The target is a NIPSNAP family containing protein from Pseudomonas.

Target sequence: MITCHVKYIVDPFQLPAFEAYSRQWIGLVTRMGGQHHGYFLPAEGANNIAYCLFSFPSLAAYEQYRRQAETDPECIAAVATATEQRFILSYERSFLKPLLG

Starting nanobody (VHH), numbered sequentially along the chain: QVQLVESGGGLVQVGGSLRLSCVVSGSFIGGSEYGWYRQAPGKRREMVADILSNGATNYAGSVKGRFTISRDNAKKTSYLQMNNVKPEDTGVYYCRLDQLLTYWGQGTQVTVSS

Co-folded model of the target and the binder:
Amino acid sequence: MITCHVKYIVDPFQLPAFEAYSRQWIGLVTRMGGQHHGYFLPAEGANNIAYCLFSFPSLAAYEQYRRQAETDPECIAAVATATEQRFILSYERSFLKPLLG
Amino acid sequence: QVQLVESGGGLVQVGGSLRLSCVVSGSFIGGSEYGWYRQAPGKRREMVADILSNGATNYAGSVKGRFTISRDNAKKTSYLQMNNVKPEDTGVYYCRLDQLLTYWGQGTQVTVSS
């Protein structure tokens, strides 16, 4: 089991757009075999940092998900919107060993 | 739209050098990572090198010490410097950009002759 952690730097004036994007990706990751643990949006403190966490059985399974997403019309459309509207300014992915409970 | 164009491939003699380039057109988001992969006829595409957004690099054992990956974010470009090439380095070389999605170039042929 491997967990992907993503730290996003988002445009604080476009949080509703990032939220809509996040809701799409919870479903998309799940449909492609991932276990999504959710997005964590700005609440107090910094207004431009968000996180998400999702897991796959292995890095190989994660890489297969990435390849499926390359040609998936919903993934392409979601990323095209994010790219056009520029509400994601940067991100950082880390792959972590989960220790849950 | 994000597109990747590789260049710099061609014929090179054993022991020679070649530099591949990958230029990204379209949106470039901070945190993006480049990779170079290669595929010989009848073989699976294999990783050659990657470079993370912080500049950290990884290499396949077969090319370590001979190949160097680099990036120029201002030009939205990644380079693969291939030194002391061997016949087994022959194949089509593909650039990968790992961004919100993963993007691939169309490839550039490298042929090592003796």

All structures here are computer models, and every verdict on binding is a prediction drawn from the modelled interface rather than a measurement.

## S32N

S32N, in the binder's CDR1, was predicted to be beneficial and became the baseline. The serine had only grazed the target's Y91, a strand residue, and the asparagine did the same. Asparagine offers a larger polar group, but the contacts did not explain the gain.

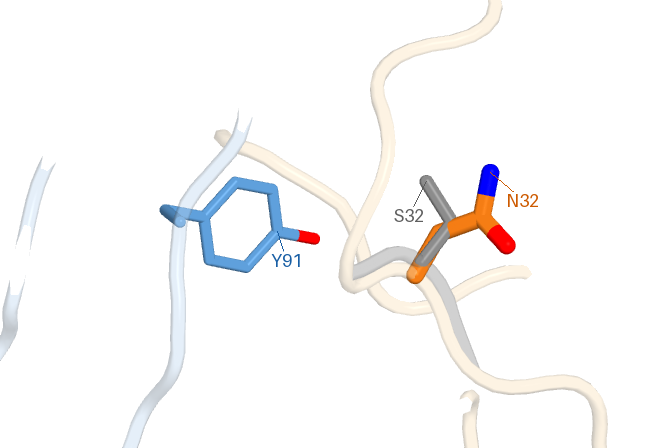
S32N near the target's Y91, with the old side chain in gray, the new one in orange and target residues in blue. In every panel, a dashed line is a polar contact in that particular model; the text counts only contacts that most of the models share.

## Y103H

Y103H, in CDR3, scored far below the baseline and was dropped. The tyrosine had made only glancing contact with the target's V79, yet with histidine the binder could no longer be placed reliably. One possibility is that the larger, more hydrophobic ring supports the shape of CDR3 itself.

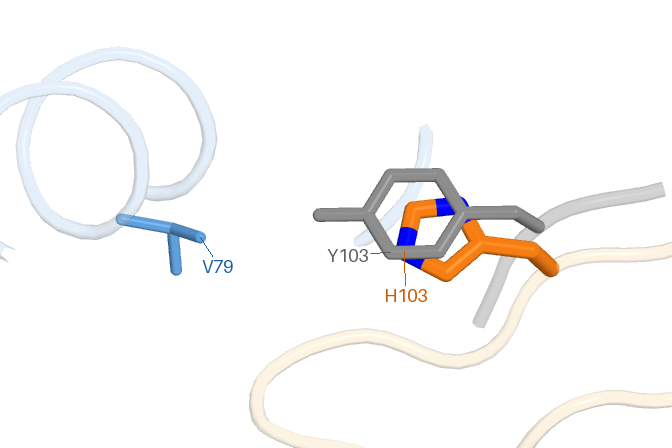
Y103H beside the target's V79.

## G30P + D98E

G30P + D98E, spanning CDR1 and CDR3, was a predicted gain, and both substitutions were carried forward. Proline preserved glycine's backbone-to-backbone hydrogen bond with the target's Y91. Glutamate, like aspartate, formed salt bridges with the target's R66 and R93 and a backbone hydrogen bond to Y91. Elsewhere in the binder, N32 gained a backbone hydrogen bond to Y91, while L100 stopped packing against it.

Proline can stiffen a loop, and glutamate gives the negative charge more reach. Either might have helped, and this variant could not separate them.

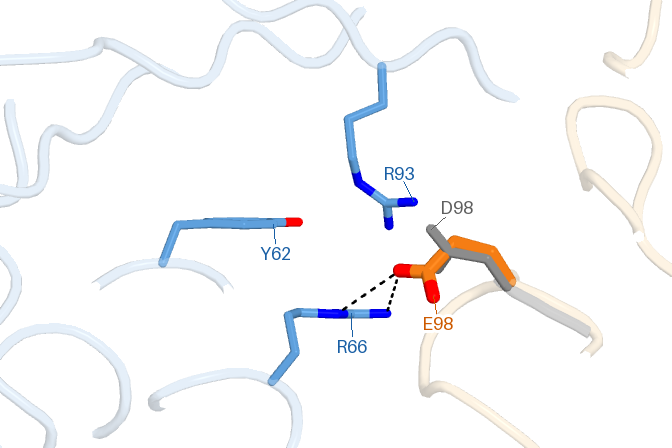
D98E with the target's Y62, R66 and R93.

## S27N + L100Y

S27N + L100Y was predicted to be strongly deleterious, and neither substitution was kept. In the baseline, S27 in CDR1 rested against the target's T83, while L100 in CDR3 lay against the target's V79 and I88 and hydrogen-bonded to R66 through its backbone. The variant had no dependable binding pose. A bulky tyrosine may fit poorly where leucine sat, but the change at position 27 could also be responsible.

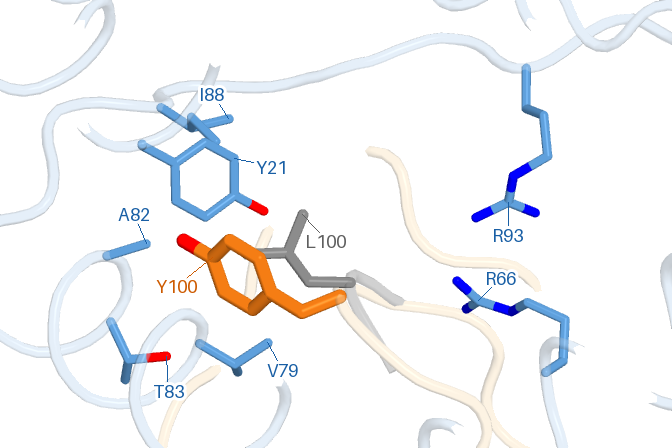
L100Y among the target's Y21, R66, V79, A82, T83, I88 and R93.

## N32G + Q99L

N32G + Q99L scored below the baseline and was set aside. In CDR3, leucine retained glutamine's backbone hydrogen bonds to the target's R66 and R93. In CDR1, glycine gave up asparagine's backbone hydrogen bond to the target's Y91 and merely brushed that residue.

The rest of CDR1 rearranged too. S27 left the target's T83, P30 lost its backbone pairing with Y91, and I29 traded the target's S90 for A82 and I88. The binder's L100 gained a backbone hydrogen bond to Y91. A flexible glycine may have loosened CDR1, although the leucine cannot be ruled out.

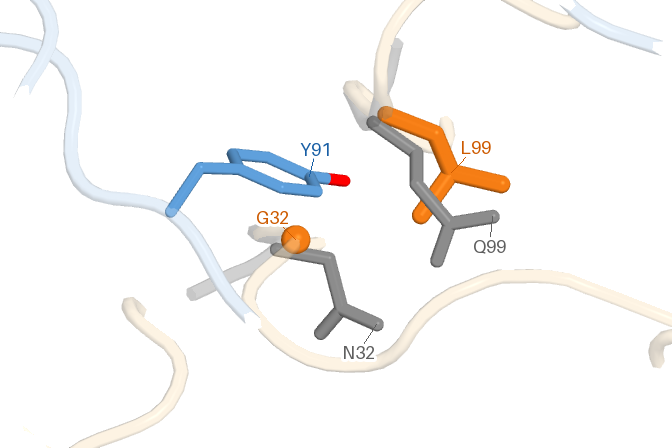
Q99L and N32G near the target's Y91.

## Q99M

Q99M was predicted to be neutral, so glutamine stayed. Methionine kept the backbone hydrogen bonds to the target's R66 and R93 and added packing against Y91, without a clear benefit. Glutamine, leucine and methionine all made those bonds, which suggests that this CDR3 position works mostly through its main chain.

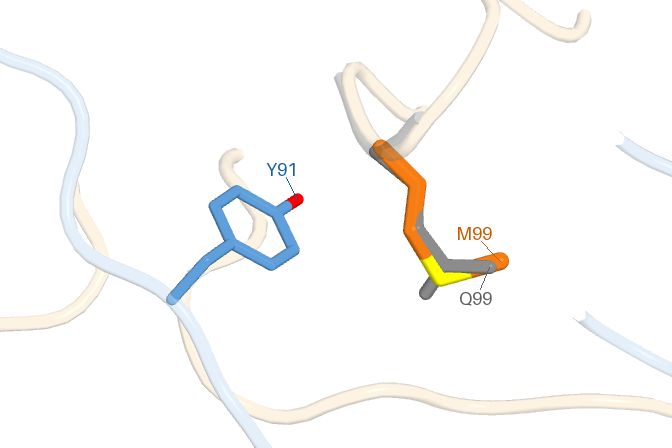
Q99M beside the target's Y91.

## T102Y

T102Y, in CDR3, was predicted to be advantageous and joined the baseline. The threonine had leaned on the target's E70. Tyrosine extended along that helix, lying against E63, R66 and E70 and forming a hydrogen bond with E63. An aromatic ring suits such a surface because it can cover the aliphatic stems of long charged side chains.

The binder's E98 also gained packing against the target's R66 and Y91, along with a further hydrogen bond to Y91. These additions apparently outweighed the loss of I29's contact with the target's S90 and of the backbone hydrogen bonds from N32 to Y91 and from Q99 to R66.

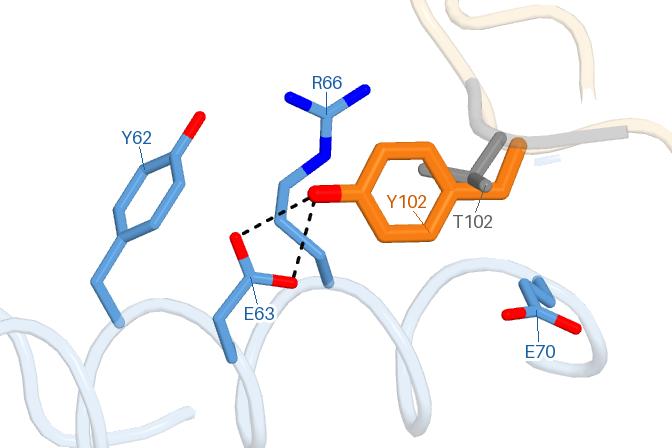
T102Y with the target's Y62, E63, R66 and E70.

## L100V

L100V brought a large predicted loss and was discarded. In this baseline, leucine nestled against the target's V79, I88 and Y91, with its backbone hydrogen-bonded to R66. Valine lost that bond and the V79 contact, and only skimmed I88 and Y91. It is still hydrophobic, but is shorter and branches next to the backbone, so it probably could not fill the same space.

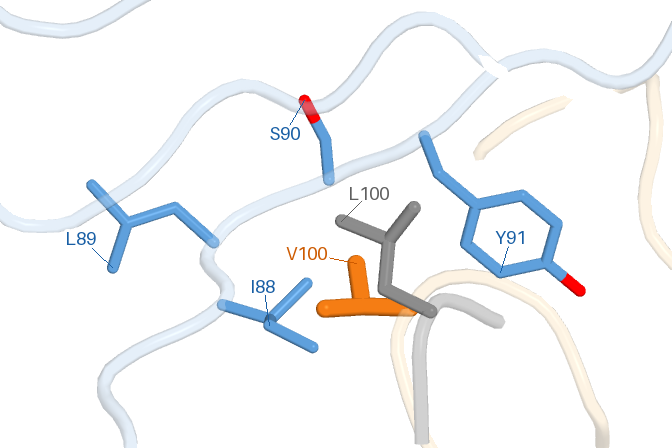
L100V with the target's I88, L89, S90 and Y91, the old binder laid onto the new pose.

## P30D

P30D was predicted to be tolerated but offered no clear gain, and proline remained. Aspartate maintained the main-chain hydrogen bond with the target's Y91 and added contact with S90. That such different side chains performed alike suggests that backbone placement matters more at this CDR1 position than proline's ring does.

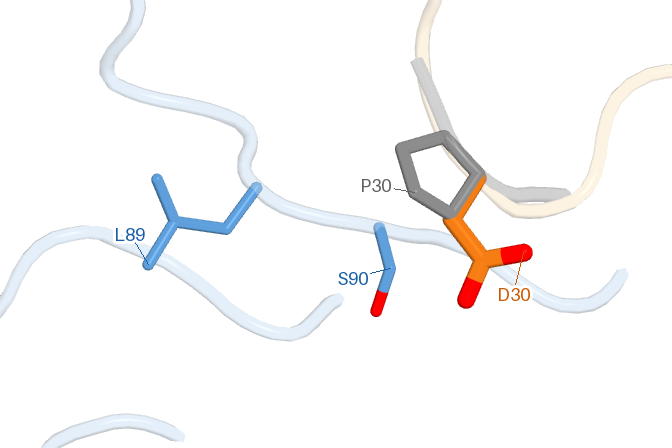
P30D next to the target's L89 and S90.

## P30G + Y102S

P30G + Y102S fell far below the baseline and went no further. With glycine at position 30, the backbone pairing moved from the target's Y91 to L89. Serine at position 102 still touched the target's E70, but lost tyrosine's hydrogen bond to E63 and its packing on E63 and R66.

The binder's E98 also lost the contacts it had gained with T102Y, while Q99 recovered its backbone hydrogen bond to R66. Removing the ring thus largely undid that earlier rearrangement, a plausible source of the loss, though the shifted CDR1 pairing may share the blame.

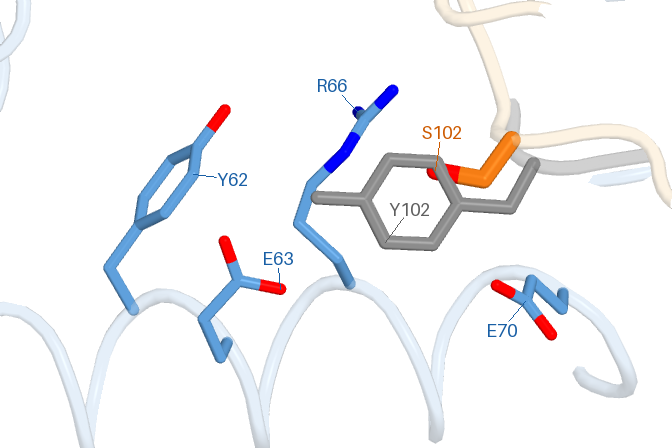
Y102S with the target's Y62, E63, R66 and E70.

## E98D

E98D, a return to the starting residue, was predicted to be severely damaging, and glutamate was retained. Aspartate kept the salt bridge to the target's R93, as well as the packing and backbone hydrogen bond with Y91. It lost the salt bridge and packing with R66 and the additional hydrogen bond to Y91, and the binder's pose shifted.

The charge was unchanged, so side-chain length seems to be what mattered. Aspartate had reached both arginines in the starting design, however, so the need for glutamate's extra methylene may depend on the substitutions made since.

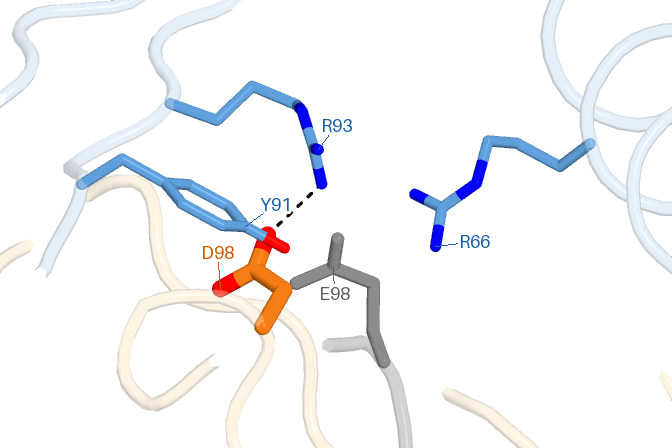
E98D with the target's R66, Y91 and R93.

## Y103W

Y103W scored about level with the baseline and was not adopted. Tryptophan, like tyrosine, made only marginal contact with the target's V79, and the binder's E98 and L100 stopped packing against the target's Y91. Alongside the histidine result, this suggests that a large aromatic side chain suits position 103, perhaps as a support for the loop.

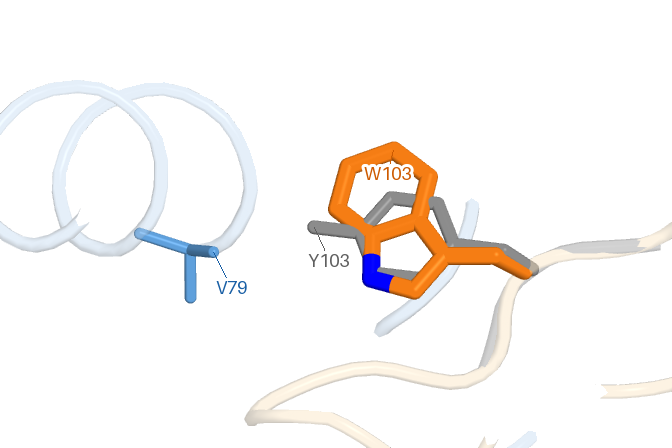
Y103W beside the target's V79.

## R96Y + L100M

R96Y + L100M, both in CDR3, was a large predicted loss and was rejected. The arginine had formed a salt bridge with the target's E63 in the starting design but by now only brushed it, and tyrosine made no lasting contact with the target. Methionine kept leucine's backbone hydrogen bond to R66 and its packing on V79, but exchanged the target's I88 and Y91 for A82.

The binder's Y102 also lost its hold on E63, and E98 no longer packed against Y91. Removing a positive charge near E63 and reshaping a hydrophobic anchor are both plausible causes.

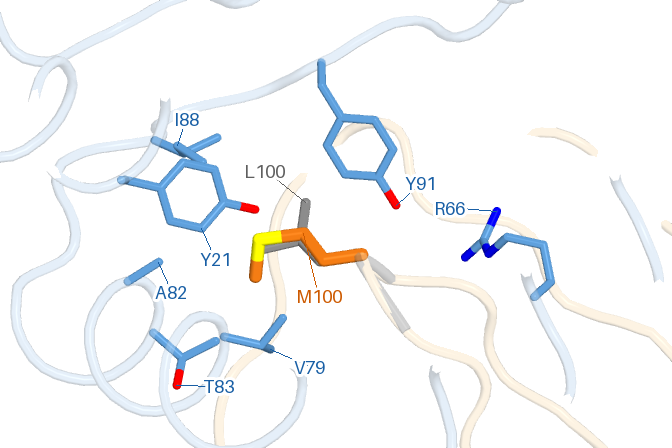
L100M among the target's Y21, R66, V79, A82, T83, I88 and Y91.

## L101Q

L101Q was predicted to be deleterious, so leucine stayed in this CDR3 position. It had sat against a nonpolar helical patch formed by the target's A69, C75, I76 and V79. Glutamine kept the packing on V79 and hydrogen-bonded to the backbone of A69, but lost the remaining packing, and the binder's E98 ceased to pack against the target's Y91. The new polar bond was probably poor compensation for the lost hydrophobic contact.

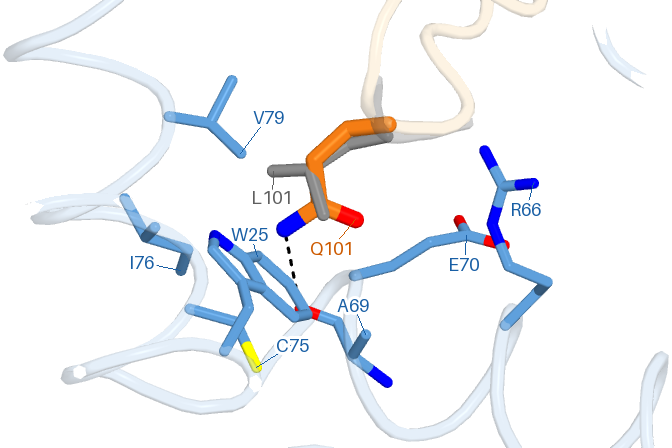
L101Q among the target's W25, R66, A69, E70, C75, I76 and V79.

## N32L

N32L scored far below the baseline and was abandoned. Asparagine had been only lightly in touch with the target's Y91, but with leucine there was no trustworthy model of the complex. That faint contact cannot account for the result. Asparagine may instead favor a CDR1 conformation that the similarly sized, nonpolar leucine does not.

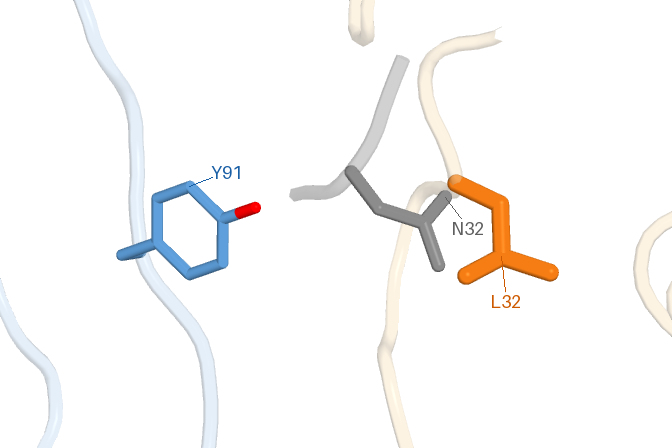
N32L near the target's Y91, the variant laid onto the earlier design's pose.

## E33Q

E33Q, in CDR1, was a predicted loss, and the baseline stood. Glutamate had been at the fringe of the target's R93, whereas glutamine had no persistent target contact. The binder's E98 lost its packing on the target's R66 and Y91, and L100 lost its packing on Y91, although backbone hydrogen bonds returned from N32 to Y91 and from Q99 to R66.

The substitution removes a charge while keeping nearly the same shape. Attraction to R93, which can act without close contact, is therefore a reasonable explanation for the preference for glutamate.

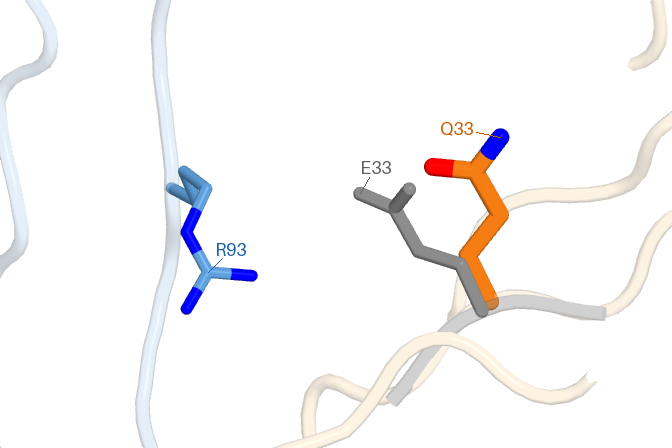
E33Q near the target's R93.

## S27T + Y103T

S27T + Y103T was predicted to be highly damaging, and neither change was carried forward. Serine had rested on the target's T83 and tyrosine had grazed V79, but the variant could not be positioned with any certainty. Losing the large ring at position 103 would fit the histidine and tryptophan results. Position 27 was never changed alone, though, so its contribution remained unknown.

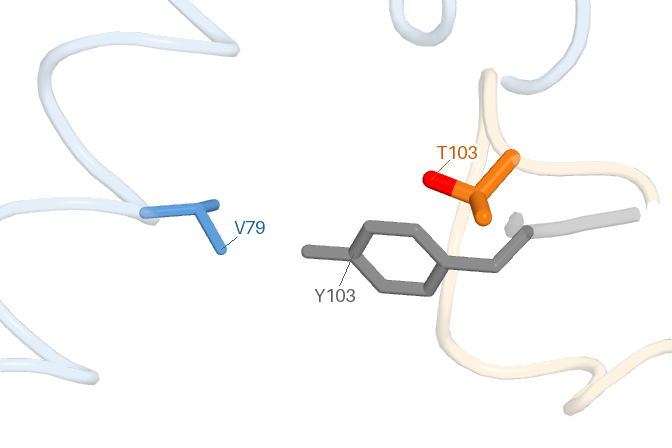
Y103T beside the target's V79, the variant laid onto the earlier design's pose.

## Y102W

Y102W was predicted to be neutral, leaving tyrosine in place. Tryptophan covered the target's E63, R66 and E70 and extended to R67, but lacked tyrosine's hydrogen bond to E63. The binder's E98 gained packing against the target's R93. Since both aromatic residues scored alike and threonine had scored lower, broad coverage of this helix seems more important than that particular hydrogen bond.

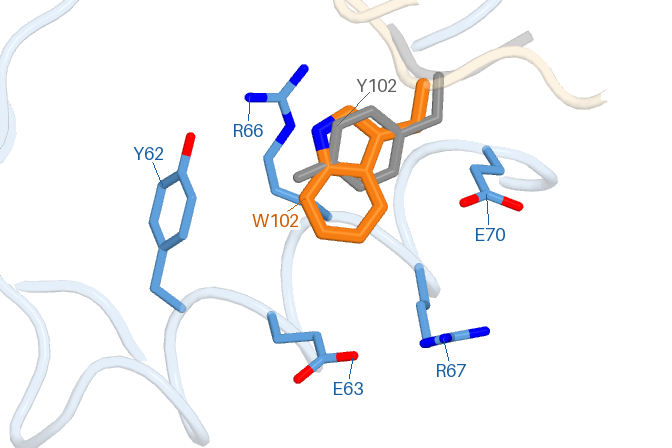
Y102W with the target's Y62, E63, R66, R67 and E70.

## The final design

The best design carried G30P + S32N + D98E + T102Y. It was predicted to bind far better than the starting nanobody, and its interface was modelled with confidence.

Final sequence: QVQLVESGGGLVQVGGSLRLSCVVSGSFIPGNEYGWYRQAPGKRREMVADILSNGATNYAGSVKGRFTISRDNAKKTSYLQMNNVKPEDTGVYYCRLEQLLYYWGQGTQVTVSS

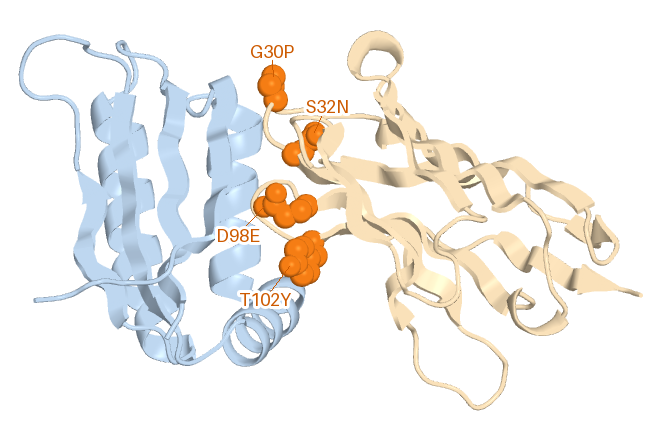
The whole final complex, with the target in pale blue, the binder in pale orange and the side chains that differ from the start as orange spheres.

## What this target wants

The predictions favor an interface carried mainly by CDR3. They favor glutamate at binder position 98, bridging the target's R66 and R93 and engaging Y91. Leucine suits position 100, against the target's V79, I88 and Y91, and position 101, against A69, C75, I76 and V79. Position 102 prefers tyrosine or tryptophan lying across the target's E63, R66 and E70, while the framework's W104, never varied, hydrogen-bonds to E70.

CDR1 adds contacts from S27 to the target's T83 and from I29 to Y91, plus a backbone pairing between position 30 and Y91. The models tolerated proline or aspartate at position 30, and glutamine or methionine at 99 in CDR3. They also favor keeping several binder residues that make little direct contact: asparagine at 32, glutamate at 33 and a large aromatic at 103.

The changes to avoid, according to these predictions, are shortening the side chain at 98 or 100, making 101 polar, neutralizing 33, placing leucine at 32 and shrinking the aromatic residues at 102 or 103.